# Two Binder Helices Against a Bacteriohemerythrin: A Walk-Through in Rounds

## The two chains and the site

The target was a bacteriohemerythrin from a Rhodocyclales bacterium, a member of a family of oxygen-binding proteins that hold two iron atoms. The sequence used may be one domain of the full protein.

Target sequence: MIELTWSDEYSVGVDEIDDQHKMLFELVNRLFLAAVKREDQQLTVEVLKSLVDYTKTHFGLEERLLEESGYAGLAGHREDHLRFIDKVDGIAQRFHVEDRSVTFELINFLRNWLQNHIRQSDMEYAAHLARTGFATDAWASGARTEVGAQGIHMRPWWKFWGEAGTAAG

The binder was a minibinder of 72 residues.

Starting binder sequence: QPKERTEALMRKSDRALEDFFARFNQYLADVKAAGGRDPEKARRRYDEIAAEWKRLLDYYAYLLDLKKKQDQ

The predicted pose of the binder on its target:
């Protein structure tokens, strides 16, 4: 199936992280659907902005968990997160000058990266958490509060790329 | 049955989109292996891929519209 579907193979054993990964799957699927339904460029940009904002929040919370638990691979994990953001920003900048062709590059990158990162890099820290027995309850409670307080809404971020287009619904 | 045929076409279109991404990943591997040799060929292949994307996406959108009307 072209849409990302959650399965237990993606679980890292921390419910709050799994919930955040499920939301990332949902946001990638919304981006694909926006392209399919010929959503205007402004709505597609808003979905992409929501995805990027949620991803940055997720990365920050995940990296804090890895720092607090003493995960030795934290620096490499942060670097992977930074490379993802740089790649998405680069593709998004090209989106303004191309039609839906940029969306297949972005969707392909997002699908591949998210699944591989969870299955590979995130599973490594999951093993660390299990091995050390690090208690995640306090972190998870704070993470739920932080995510809830921030709200996850589409925001008009196209201001960094020039004039806003006319909305069509 | 019109609804069942539409759903079967949607499943075929979904598989075609998965195959498209597999071909695009192969294109990326081919470009990397070429190491920058023959950039005109790489650009022509990219343009063909982008055109295929538009056709596949247009057809999938048509099927979604058809299913929506059949569900009303």
């Amino acid at each position: 199936m072209i849409e990302l579907t959650w399965s237990d193979e993606y679980s890292v054993g921390v419910d709050e992280i799994d919930d955040q990964h499920k939301m990332l799957f949902e946001l990638v699927n919304r981006l694909f659907l926006a392209a399919v339904k010929r959503e205007d460029q402004q709505l597609t940009v808003e979905v992409l902005k929501s995805l990027v904002d949620y991803t940055k929040t997720h990365f920050g919370l995940e990296e804090r968990l890895l720092e607090e638990s003493g995960y030795a691979g934290l620096a490499g994990h942060r670097e992977d997160h930074l490379r993802f953001i740089d790649k998405v920003d680069g593709i998004a900048q090209r989106f303004h000058v191309e039609d839906r062709s940029v969306t297949f590059e972005l969707i392909n990158f997002l699908r591949n990266w998210l699944q591989n990162h969870i299955r590979q890099s995130d599973m490594e820290y999951a093993a660390h958490l299990a091995r050390t027995g690090f208690a995640t309850d306090a972190w998870a409670s704070g993470a739920r509060t932080e995510v809830g307080a921030q709200g996850i809404h589409m925001r008009p971020w196209w201001k960094f790329w020039g004039e806003a287009g006319t909305a069509a619904g | 049955q019109p609804k069942e045929r539409t759903e079967a076409l949607m499943r075929k279109s979904d598989r075609a989109l998965e195959d498209f991404f597999a071909r695009f990943n192969q294109y990326l591997a081919d470009v990397k292996a070429a190491g920058g040799r023959d950039p005109e060929k790489a650009r022509r292949r990219y343009d063909e891929i982008a055109a295929e994307w538009k056709r596949l996406l247009d057809y999938y959108a048509y099927l979604l519209d058809l299913k929506k009307k059949q569900d009303q």

No experimental measurements went into what follows; the structures and the binding effects alike are computational predictions.

The binder met the target with two helices. From helix 1, the binder's Asp14, Leu17 and Glu18 reached the start of the target chain, Met1 and Ile2, and Leu17 also met the target's Phe32. Further along, the binder's Phe20, Phe21 and Phe24 gathered around the target's Phe104, while its Asn25 hydrogen-bonded to the target's Asn108 and Asn112.

From helix 2, the binder's Tyr46, Ile49, Ala50 and Trp53 approached Phe104 from another side. Its Leu57, Tyr60 and Ala61 covered a patch around the target's Val36, and its Asp58 formed salt bridges with the target's Arg38 and Arg100. The site was therefore largely greasy, with charged and polar groups around it.

In each round, one or two substitutions were made in the template, the best design so far, and the result was compared with that template.

## Helix 2, from its outer face to the Val36 patch

The first round made p.Lys41Glu, which reversed the charge of a binder side chain on helix 2. Lys41 had no lasting contact with the target. Once p.Lys41Glu was introduced, the binder was predicted to become a tighter binder, and it became the new template. Glu41 did not touch the target either, so the contacts do not explain the gain.

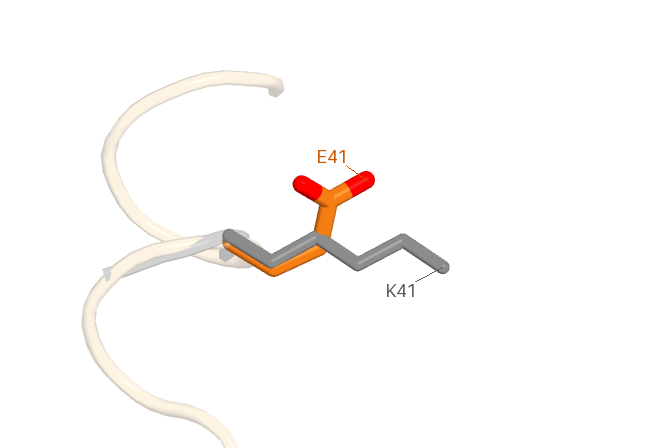
Close-up of p.Lys41Glu, with the old side chain in gray and the new one in orange; target residues would be blue, but none is close enough to be drawn. Only one of the repeated predictions is pictured each time, with dashes for its possible hydrogen bonds; the text goes by what most predictions agree on, which may be fewer bonds.

The next round paired p.Ile49His with p.Asp71Met. In the template, the binder's Ile49 lay against the target's Phe104, and its Asp71, near the end of the chain, came only lightly near the target's Trp157. Binding to the target after p.Ile49His and p.Asp71Met was predicted to be greatly reduced, tentatively, and the template stayed as it was. The model gave no reliable placement for either new side chain, so there were no new contacts to read. Histidine is more polar than isoleucine and may suit a greasy neighbor like Phe104 less well, but the pair was not separated here.

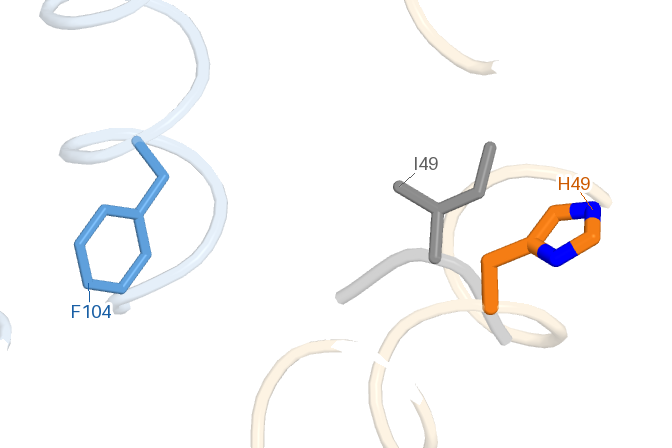
Close-up of p.Ile49His beside the target's Phe104.

The third round shortened a side chain with p.Leu57Ala. The binder's Leu57 had packed against the target's Ala35 and Val36. Relative to the template, p.Leu57Ala was predicted to make the binder a better binder of the target, and the substitution was carried forward. Ala57 kept Val36 but gave up Ala35. Nearby, the binder's Trp53 gained contact with Val36 while losing a hydrogen bond to the target's Thr103 and its packing on the target's Ile107. One possible reason is that the smaller side chain left room for Trp53 to share Val36.

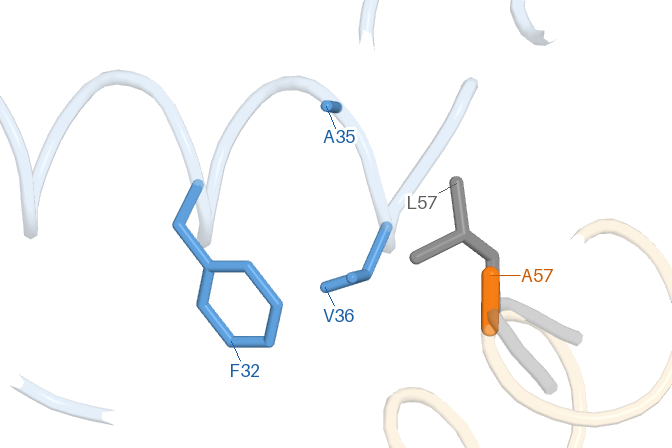
Close-up of p.Leu57Ala with the target's Phe32, Ala35 and Val36.

One helical turn further on, p.Ala61Ile did the opposite, exchanging a small side chain for a bulky one. The binder's Ala61 had made only light contact with the target's Val36 and Lys37. Per the model, binding after p.Ala61Ile moved steeply downward relative to the template, which was therefore kept. Ile61 packed against Lys37 but no longer met Val36. The added bulk was probably hard to fit where alanine had sat close to the target.

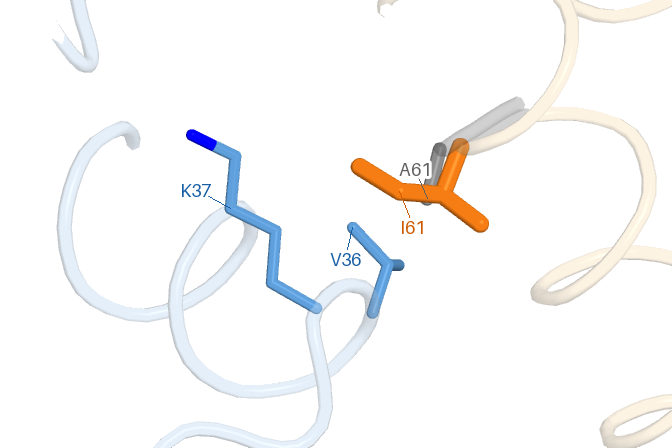
Close-up of p.Ala61Ile with the target's Val36 and Lys37.

## Around the target's Phe104

Attention then moved to the other end of helix 2, with p.Tyr46Trp. The binder's Tyr46 packed against the target's Phe104 and Glu105 and also hydrogen-bonded to Glu105. Given p.Tyr46Trp, the variant was expected to equal the template in binding the target, and the template was left unchanged. Trp46 still packed on both residues but lacked the hydrogen bond. Its larger aromatic surface may have made up for that loss.

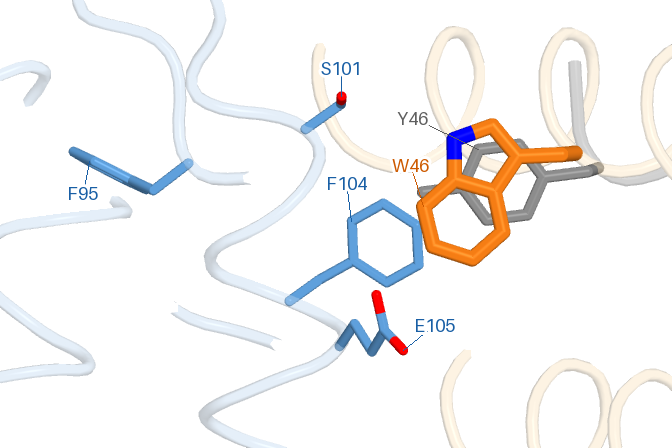
Close-up of p.Tyr46Trp with the target's Phe95, Ser101, Phe104 and Glu105.

On helix 1, p.Phe21Trp also enlarged an aromatic ring. The binder's Phe21 sat among the target's Ile2, Phe104 and Asn108. The comment attached to p.Phe21Trp was that it seemed to hurt predicted binding badly, and the template stood. Trp21 held on to Phe104 and Asn108 and met Ile107, but it lost Ile2. The binder's Glu18 also lost its packing on the target's Met1 and its hydrogen bonds to the backbone of Met1 and Ile2. The larger ring may have been too big for this spot and disturbed the contacts beside it.

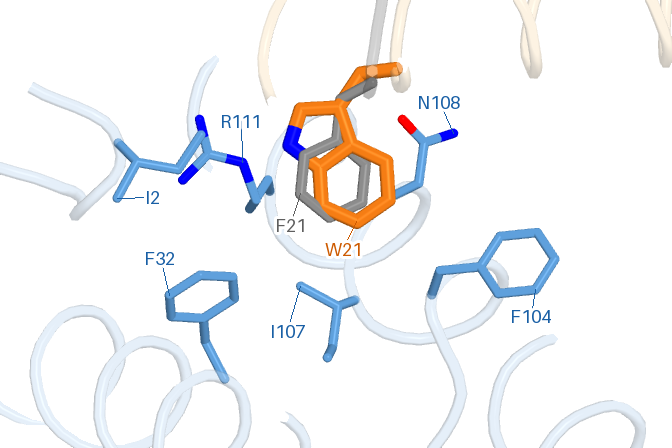
Close-up of p.Phe21Trp with the target's Ile2, Phe32, Phe104, Ile107, Asn108 and Arg111.

The following round returned to position 49 with p.Ile49Phe, this time keeping the side chain greasy. Ile49 still packed on the target's Phe104 in the template. Once p.Ile49Phe was introduced, the binder was predicted to become neither a tighter nor a weaker binder, and the template did not change. Phe49 packed on Phe104 as well, which suggests that a greasy contact matters more here than its exact shape.

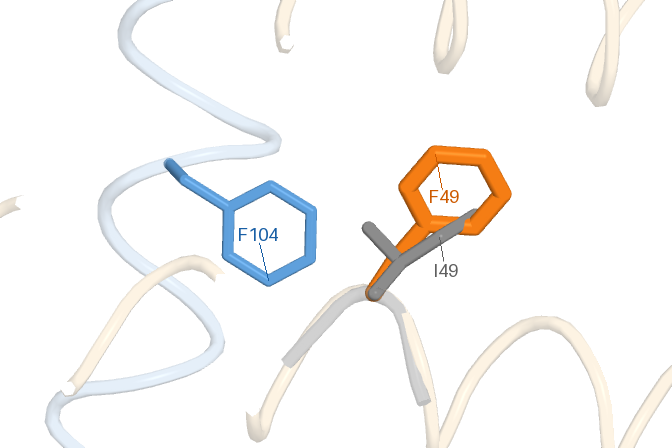
Close-up of p.Ile49Phe beside the target's Phe104.

## The start of the target chain and Phe32

Position 17 on helix 1 came next, with p.Leu17Phe. The binder's Leu17 packed against the target's Ile2 and Phe32. Binding to the target after p.Leu17Phe was predicted to be reduced, tentatively, so the template was retained. Phe17 touched the same two residues, but its neighbor Glu18 lost its packing on Met1 and its hydrogen bonds to the backbone of Met1 and Ile2. The binder's Asp14 gained a hydrogen bond to the Met1 backbone. The bulkier ring probably crowded Glu18 out of its place.

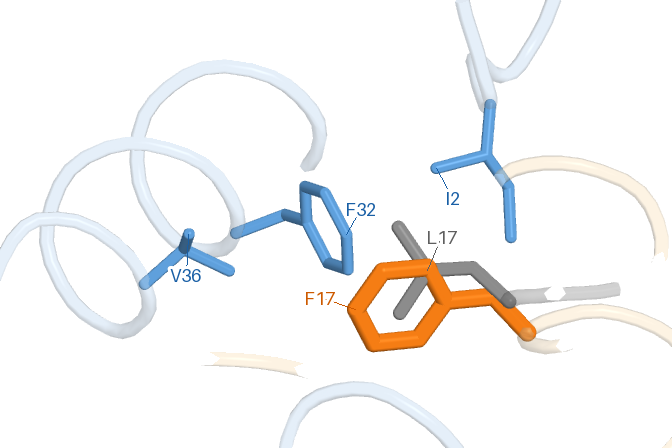
Close-up of p.Leu17Phe with the target's Ile2, Phe32 and Val36.

The same change then returned with a partner, as p.Leu17Phe and p.Glu18Phe. In the template, the binder's Glu18 packed on the target's Met1 and Ile2, hydrogen-bonded to the backbone of both, and formed a salt bridge with the target's Arg111. Relative to the template, the pair was predicted to make the binder a poorer binder of the target, and neither substitution was kept. Phe17 again met Ile2 and Phe32. Phe18 still packed on Met1 and Ile2, but a phenylalanine side chain cannot form the hydrogen bonds or the salt bridge. Asp14 also lost its hydrogen bond to the Ile2 backbone. Since p.Leu17Phe had already weakened predicted binding alone, the share owed to p.Glu18Phe remained unknown.

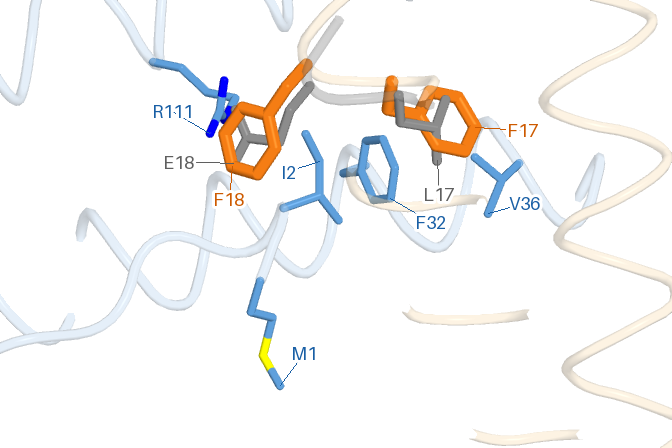
Close-up of p.Leu17Phe and p.Glu18Phe with the target's Met1, Ile2, Phe32, Val36 and Arg111.

## The greasy face of helix 1

Two of the binder's phenylalanines changed together in p.Phe20Leu and p.Phe24Ser. Phe20 packed on the target's Phe104, and Phe24 on Phe104, Glu105 and Asn108. Per the model, binding after this pair moved steeply downward relative to the template, which stayed in place. Neither new side chain could be placed reliably. Losing two aromatic rings beside Phe104 likely cost greasy contact, though the round could not say which loss mattered more.

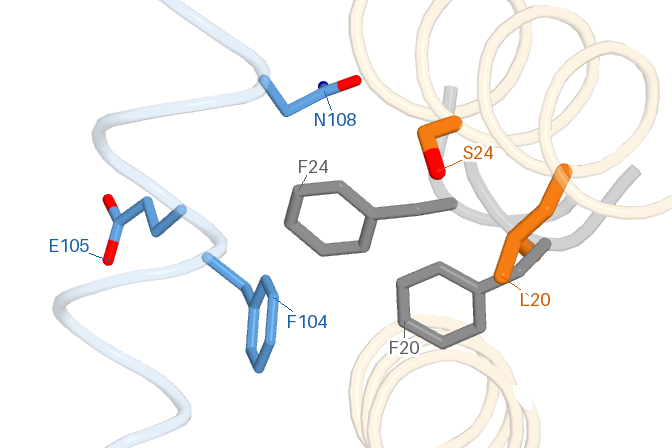
Close-up of p.Phe20Leu and p.Phe24Ser with the target's Phe104, Glu105 and Asn108.

Position 17 was then given p.Leu17Ile, a change of shape with almost no change of size. Leu17 still lay against the target's Ile2 and Phe32. Given p.Leu17Ile, the variant was expected to fall far short of the template in binding the target, and the template went on unaltered. Ile17 kept Ile2 but lost Phe32. Elsewhere, the binder's Glu18 no longer packed on Met1, and its Asn25 lost a hydrogen bond to the target's Asn112. Isoleucine branches closer to the backbone than leucine does, which may have kept it from reaching Phe32.

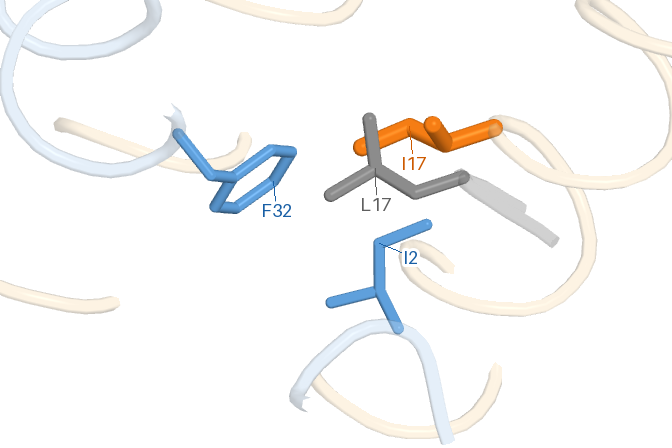
Close-up of p.Leu17Ile with the target's Ile2 and Phe32.

Next came p.Phe21Met with p.Tyr46Trp. As before, the binder's Phe21 packed on the target's Ile2, Phe104 and Asn108, while its Tyr46 packed on Phe104 and Glu105 and hydrogen-bonded to Glu105. The comment attached to this pair was that it seemed to hurt predicted binding badly, and the template was not replaced. The model placed neither new side chain with confidence. Because p.Tyr46Trp had made little difference alone, suspicion falls on the loss of the aromatic ring at position 21, although the two might also have acted together.

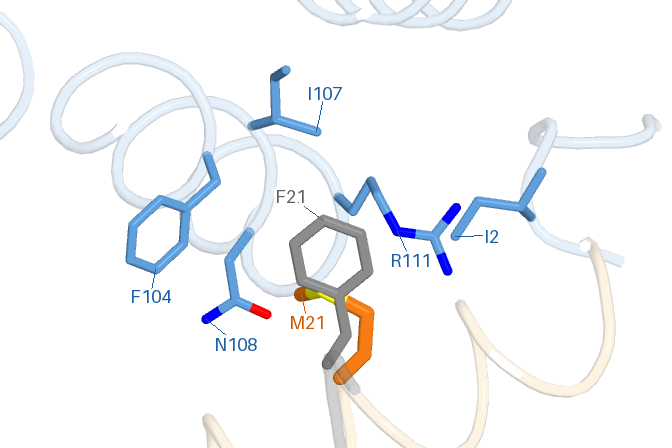
Close-up of p.Phe21Met with the target's Ile2, Phe104, Ile107, Asn108 and Arg111.

## The edges of the site

At the near end of helix 1, p.Asp14Tyr replaced a small charged side chain with a large aromatic one. The binder's Asp14 packed on the target's Met1 and Ile2 and hydrogen-bonded to the Ile2 backbone. Once p.Asp14Tyr was introduced, the binder was predicted to become neither tighter nor weaker, and the template remained. Tyr14 kept those contacts and added hydrogen bonds to the backbone and side chain of the target's Glu3. Meanwhile, Glu18 lost its hydrogen bond to the Ile2 backbone, and the binder's Tyr60 lost its packing on Phe32. The gains and losses may simply have offset each other.

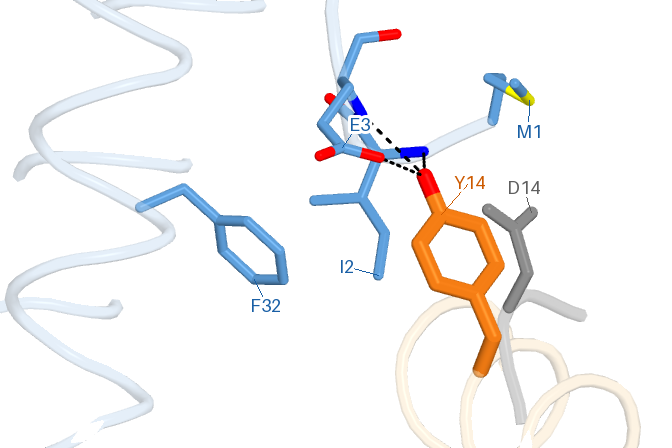
Close-up of p.Asp14Tyr with the target's Met1, Ile2, Glu3 and Phe32.

Position 49 was tested again with p.Ile49Val, a slightly smaller greasy side chain in place of the isoleucine that packed on the target's Phe104. Binding to the target after p.Ile49Val was predicted to be unchanged, tentatively, and the template was kept. Val49 also packed on Phe104, so the small loss of size was apparently tolerated.

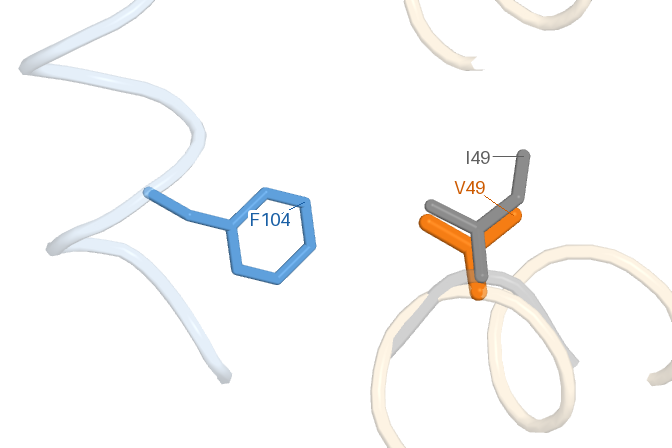
Close-up of p.Ile49Val beside the target's Phe104.

The last round joined p.Arg11Gln with p.Lys54Tyr. The binder's Arg11 had no lasting contact with the target, and its Lys54 only came near the target's Arg38. Relative to the template, the pair was predicted to make the binder a better binder of the target, and both substitutions were carried forward. Gln11 still touched nothing. Tyr54 packed on Arg38 and Ser101 and hydrogen-bonded to the Ser101 backbone, while the binder's Ala61 now packed on the target's Lys37. Replacing a positive charge near Arg38 with a neutral aromatic side chain plausibly helped, but the two substitutions were never tested apart.

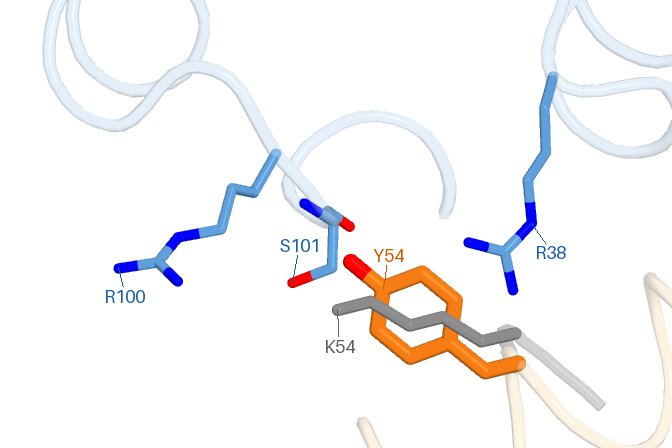
Close-up of p.Lys54Tyr with the target's Arg38, Arg100 and Ser101.

That left the best design of the run, which carried p.Arg11Gln, p.Lys41Glu, p.Lys54Tyr and p.Leu57Ala. It was predicted to bind far better than the starting design, and the model was confident of its interface.

Final binder sequence: QPKERTEALMQKSDRALEDFFARFNQYLADVKAAGGRDPEEARRRYDEIAAEWYRLADYYAYLLDLKKKQDQ

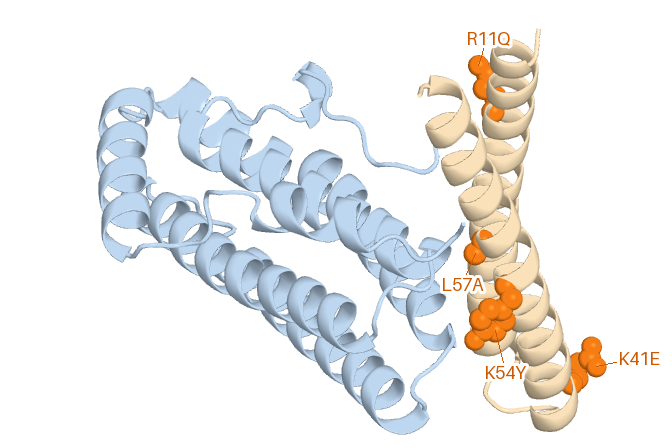
The whole final complex, with the target in pale blue, the binder in pale orange, and the side chains that differ from the start shown as orange spheres.

## What this target wants from a binder

The predictions favor a greasy, aromatic helix 1 face against the target's Phe104. Position 21 seems to want phenylalanine itself: tryptophan was predicted to be much worse, and methionine fared badly too, though only alongside another change. Phenylalanines at 20 and 24 look worth keeping, although they were only changed together. Position 17 favors leucine, since both a bulkier ring and a differently branched side chain of the same size were predicted to weaken binding.

Near the start of the target chain, a glutamate at position 18 can hydrogen-bond to the backbone of Met1 and Ile2. Its value is suggested rather than proven, because it was replaced only together with Leu17. Position 14 is more forgiving and accepted either aspartate or tyrosine.

On helix 2, position 49 favors a greasy side chain of flexible size, and histidine there is a doubtful choice. Position 46 accepts tyrosine or tryptophan. Around the target's Val36 and Lys37, the predictions favor small side chains: alanine at 57 did better than leucine, and alanine at 61 did much better than isoleucine. Tyrosine at 54 looks promising beside Arg38 and Ser101, with the caution that it arrived with a second change. The binder's Asn25, Ala50, Trp53, Asp58 and Tyr60 also touch the target in the final model, but none was varied, so their importance is still open.

The main things to avoid are extra bulk at positions 21 and 61 and the loss of aromatic rings around Phe104. The gain from p.Lys41Glu is a reminder that a change away from the interface can also shift a prediction, for reasons the contacts do not show.